# Fitting a nanobody to a cyclic nucleotide-binding protein

This site on a cyclic nucleotide-binding protein poses a mixed chemical problem. Its helices, strands and loops place greasy side chains beside charged and polar groups. Covering the greasy ones is favorable, but burying a polar group has a cost unless the binder replaces the water it loses.

Target sequence: MKFHHIFRNWKDICEVDAGQVIFAEGDPADAMYFILSGEVELNLGGESFAVESSDGMIGETALLGSGSRSGTATARTDARLARLDREQLRQLMGSDTDFALHVMAGFANRLRAVDTFISTHLGHKPRDAG

Starting nanobody: EVQLVESGGGLVQPGGSLTLSCAASGFTISGHLMAWYRQAPGKKRELVAGILTPGLTAYMDSVKGRFTISRDNAKNSVYLQMNSLRAEDTAVYYCATLVLLGLFGRYDPDKPLWGQGTLVTVSS

All structures and outcomes here are a model's predictions, plausible but untested by experiment. Each mutant is made from the best design so far, called the template. Numbering is sequential along each chain and follows no antibody scheme.

## The middle of CDR3

What does G102->N do in the nanobody's third binding loop, CDR3? The starting design cannot be placed reliably on the target, so the glycine's contacts are unknown. Predicted binding is reduced. The mutant's placement is also uncertain, leaving no structural explanation.

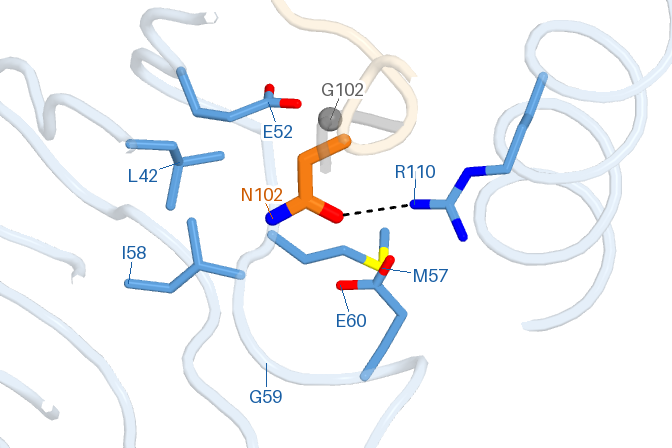
G102->N near target E52, M57 and R110, with the old side chain gray, the new one orange and target residues blue. In every panel, a dashed line is a polar contact in that particular model; the text goes by what most predictions agree on, which may be fewer bonds.

Can leucine stand in for a phenylalanine with no known partners, as in F104->L? This mutant has reduced predicted binding. It too lacks a dependable pose, so any role for the lost ring is a guess.

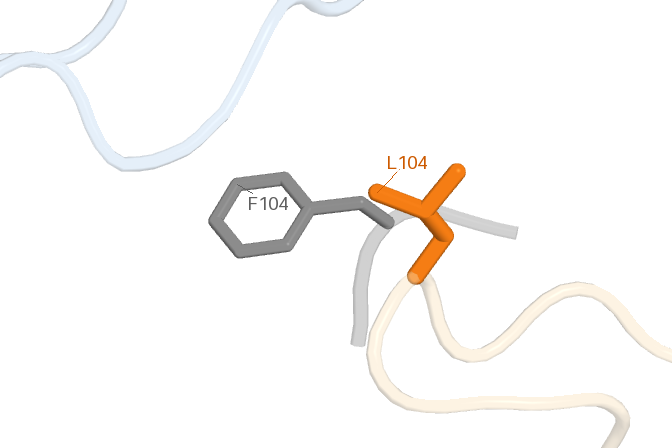
F104->L, with the old binder overlaid on the new pose and no target residue close enough to draw.

What about enlarging two residues whose contacts are equally unknown, with V99->L/G105->A? Predicted binding is reduced, and without a reliable structure or separate mutants, neither replacement can be blamed.

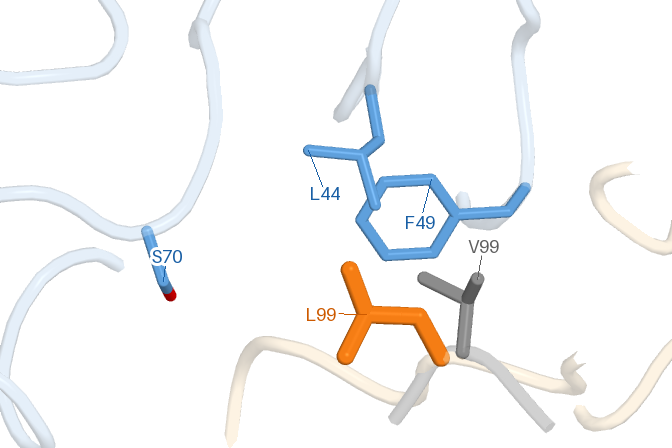
V99->L near target L44, F49 and S70.

How does V99->M/G102->N fare on the same unplaced template? The pair reduces predicted binding and yields no trustworthy contacts to explain why. The starting design remains the template.

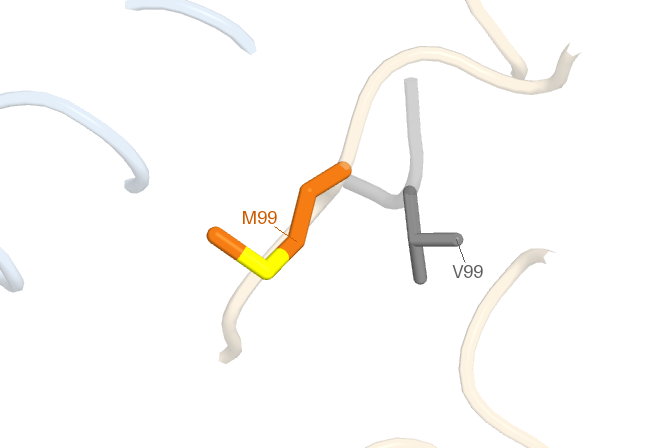
V99->M, with the old binder overlaid on the new pose and no target residue within drawing range.

## Position 58 in CDR2

What happens when A58->Y puts a large ring in place of an alanine with no established contacts? Predicted binding is improved, and this mutant becomes the template. The complex now has a credible pose, with the tyrosine against target V114 and I118. Its ring probably covers a hydrophobic stretch of helix that alanine is too short to reach.

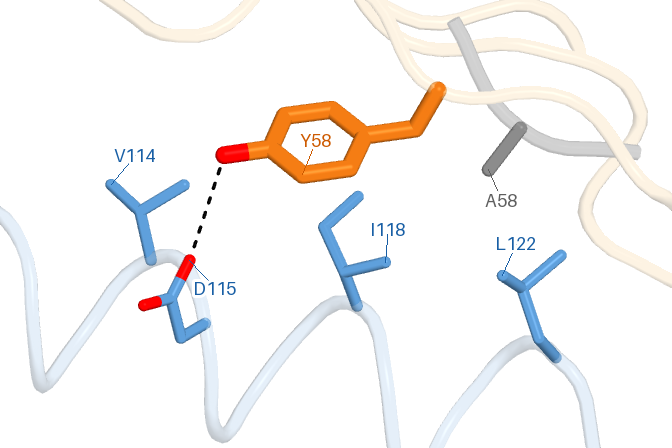
A58->Y near target V114, I118 and L122.

Would leucine, through Y58->L, suit the same target pair, V114 and I118? Predicted binding is reduced, and the pose becomes uncertain again. Since both alanine and leucine trail tyrosine, a broad, flat ring may matter more than greasiness alone.

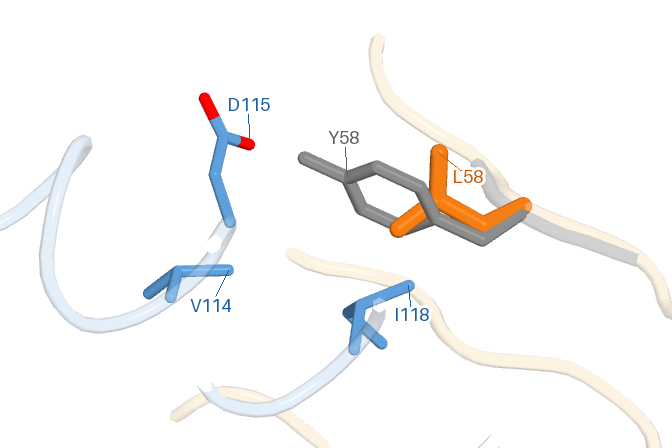
Y58->L overlaid on the template's pose, near target V114, D115 and I118.

## The target's strands and loops

Binder L101 nestles among target L42, N43, F49, S70 and G71, so what follows from L101->V? The replacement reduces predicted binding. Valine keeps only the contact with L42, which suggests that leucine's extra length is needed to span this space.

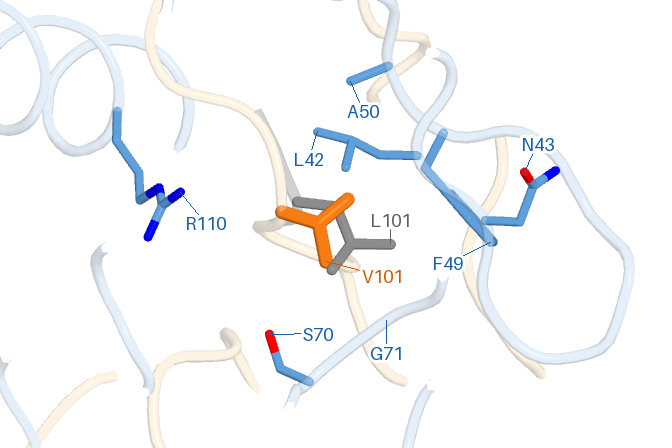
L101->V among target L42, N43, F49, S70 and G71.

What does S30->E/Y107->M do, given that the serine only grazes target S66 and S70, and the tyrosine target F49 and N109? Predicted binding is improved, and both replacements enter the template. The glutamate lies against target G65 and S66 and hydrogen bonds to the S66 backbone, while the methionine brushes target F49, R110 and A113. Elsewhere, binder H32 gains contact with target S70, and binder L113 with target L44. The benefit could come from either replacement or from this wider settling.

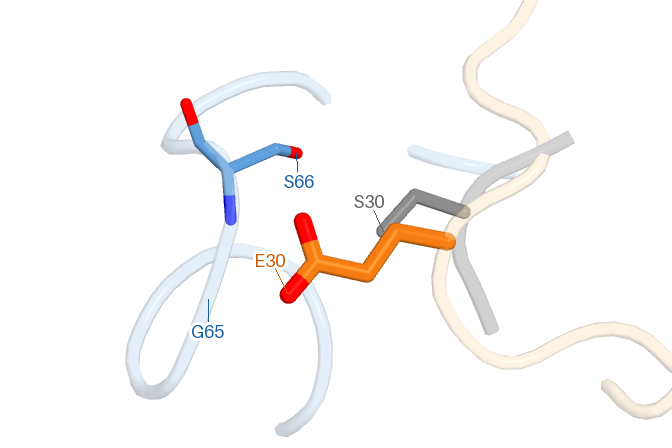
S30->E beside target G65 and S66.

Binder H32 now rests on target S70, and binder L56 skims target L111. How does H32->N/L56->S turn out? Predicted binding is greatly reduced. Neither new residue holds a steady contact. Binder E30 loses target G65 and its bond to the S66 backbone, and binder L33 loses target V114, although binder Y58 gains target L122. The disturbance seems to spread beyond the replaced residues.

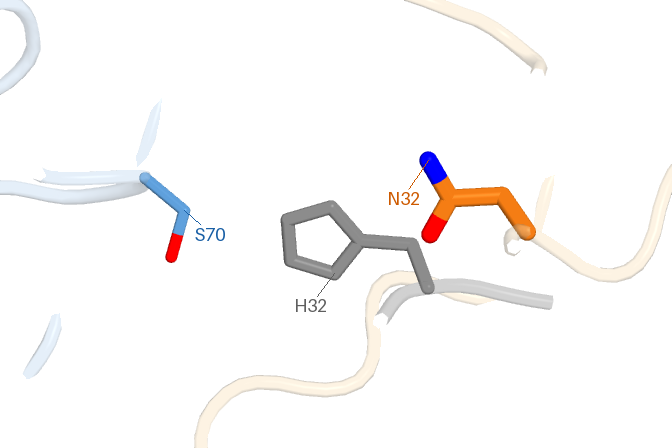
H32->N, from the double mutant, beside target S70.

What if E30->D shortens the side chain that meets target G65 and S66? Predicted binding is essentially unchanged, and the template keeps glutamate. Aspartate retains both the packing and the backbone hydrogen bond at S66, so touching G65 appears dispensable.

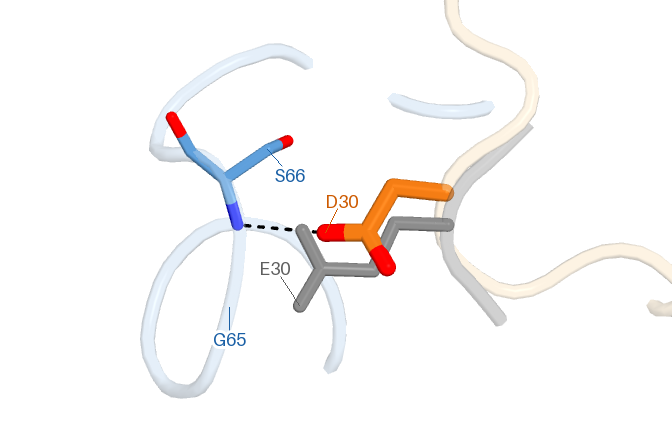
E30->D beside target G65 and S66.

What does H32->N do alone, replacing the ring that lies on target S70? It reduces predicted binding. Asparagine finds no lasting partner, which suggests that the histidine's contact is useful. The drop is smaller than in the double mutant, so L56->S probably adds harm there.

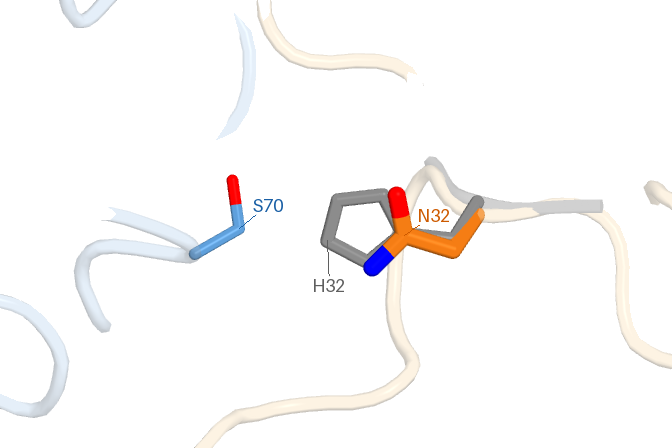
The single replacement H32->N beside target S70.

## CDR3 between strand and helix

Binder L103 sits against target M57, E60, G106 and F107, and binder F104 against target M57, H102, A105 and G106. Both backbones hydrogen bond to target E52, and that of L103 also to target N109. What comes of L103->T/F104->V? Predicted binding is sharply reduced, and no reliable pose remains. The smaller, beta-branched residues may underfill the space or distort the bonded backbone, though their effects cannot be separated.

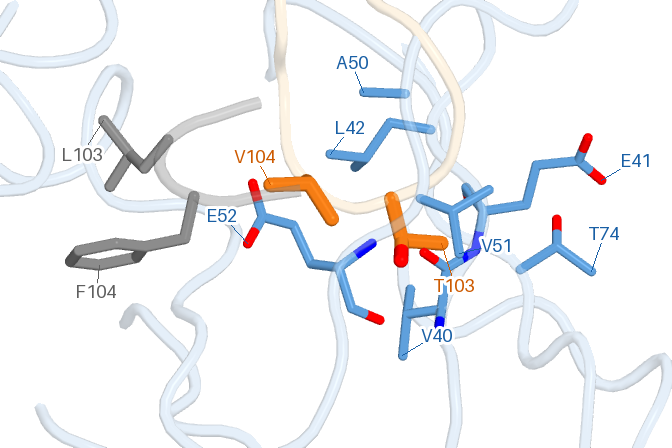
L103->T/F104->V overlaid on the template's pose, with target L42, A50, V51 and E52.

Binder K111 forms a salt bridge with target E47, hydrogen bonds to the target's S48 backbone and leans on E47 and F49. Does K111->R make a difference? Predicted binding is about the same, so lysine stays. Arginine loses the packing but keeps both polar links, which are probably the more important part.

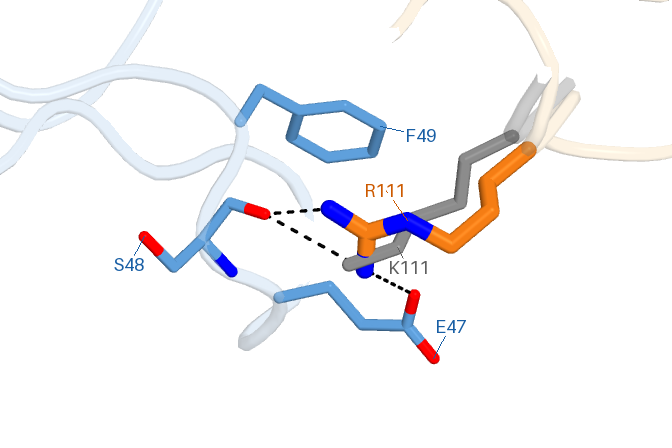
K111->R near target E47, S48 and F49.

What about P109->M, where the proline touches target F117? This mutant improves predicted binding and becomes the template. Methionine reaches target A113 and V114 as well as F117, while binder M107 gains target N109 and binder D108 gains target F49. The longer side chain likely covers more of the hydrophobic helix face, and removing proline may also let the loop settle.

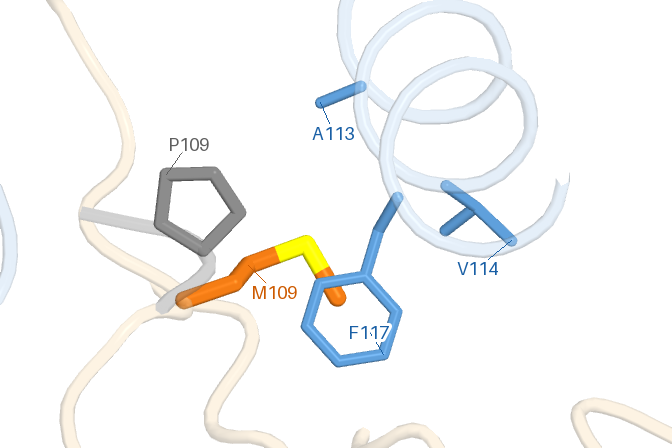
P109->M against target A113, V114 and F117.

How does L103->Y fare, when the leucine is surrounded by target M57, E60, G106, F107 and R110, with its backbone bonded to target E52 and N109? Predicted binding is greatly reduced, and the nanobody can no longer be placed with confidence. The pocket is probably too snug for a rigid ring with a polar tip.

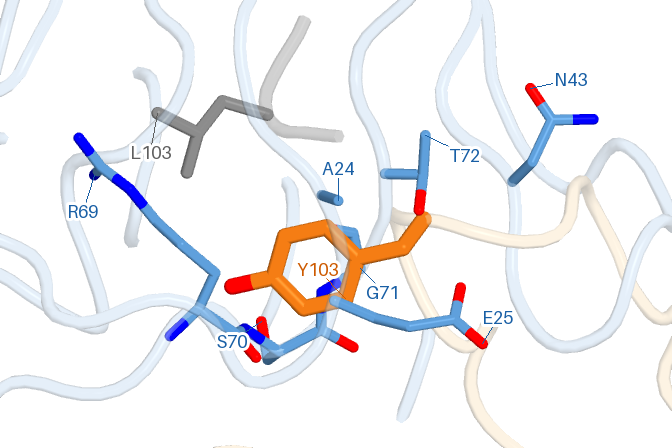
L103->Y overlaid on the template's pose, with target E25, N43, R69 and S70.

## Charged side chains of the interface

What happens when K111->G removes the side chain that engages target E47, S48 and F49? The result is a large reduction in predicted binding, with no dependable pose. Since arginine is tolerated, losing a long, positively charged side chain is a likely cause, though glycine may also loosen the loop.

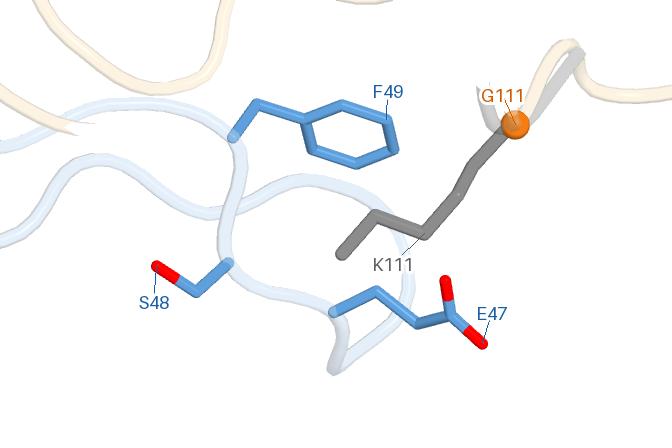
K111->G overlaid on the template's pose, near target E47, S48 and F49.

Binder E30 touches target G65 and hydrogen bonds with target S66, while binder R106 only brushes target F49, A50 and V51. What does E30->S/R106->E change? Predicted binding is roughly unchanged, and the template stands. The serine merely grazes target S66 and S70, and the new glutamate keeps the arginine's faint contacts. Either both positions are tolerant or the effects cancel, so the hydrogen bonds of binder E30 cannot be called essential.

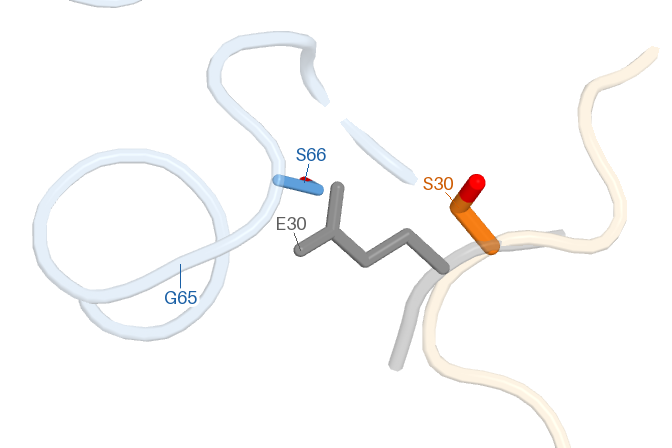
E30->S beside target G65 and S66.

## The whole interface

The best design carries S30->E/A58->Y/Y107->M/P109->M. Its predicted binding is greatly improved over the start, and its interface is modelled with confidence.

Final nanobody: EVQLVESGGGLVQPGGSLTLSCAASGFTIEGHLMAWYRQAPGKKRELVAGILTPGLTYYMDSVKGRFTISRDNAKNSVYLQMNSLRAEDTAVYYCATLVLLGLFGRMDMDKPLWGQGTLVTVSS

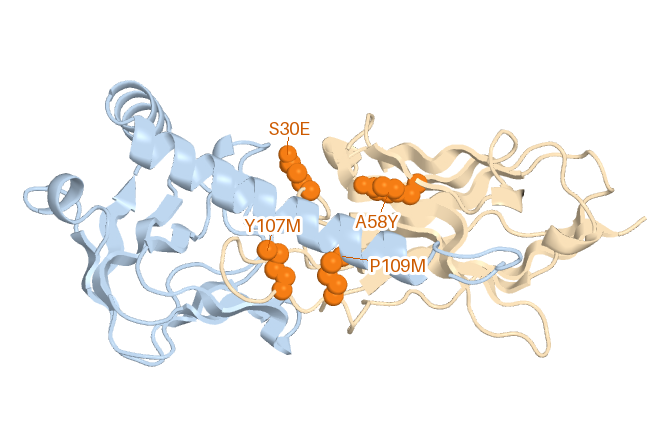
The final complex, with the target pale blue, the binder pale orange and side chains that differ from the start as orange spheres.

The predictions favor a binder that covers the target's hydrophobic helix face, from A113 to I118, with tyrosine at binder position 58 and methionine at 109. In CDR3, they favor leucine at 101 to reach across target L42 and F49, leucine at 103 and phenylalanine at 104 around target M57, and a backbone placed to hydrogen bond with target E52.

Among the polar contacts, they favor lysine or arginine at binder position 111 to pair with target E47, and histidine at 32 against target S70. Binder positions 30 and 106 appear more forgiving. The changes to avoid in the binder are shortening 101, putting tyrosine at 103, shrinking 103 and 104 together, giving up the rings at 32 and 58, and stripping the side chain from 111.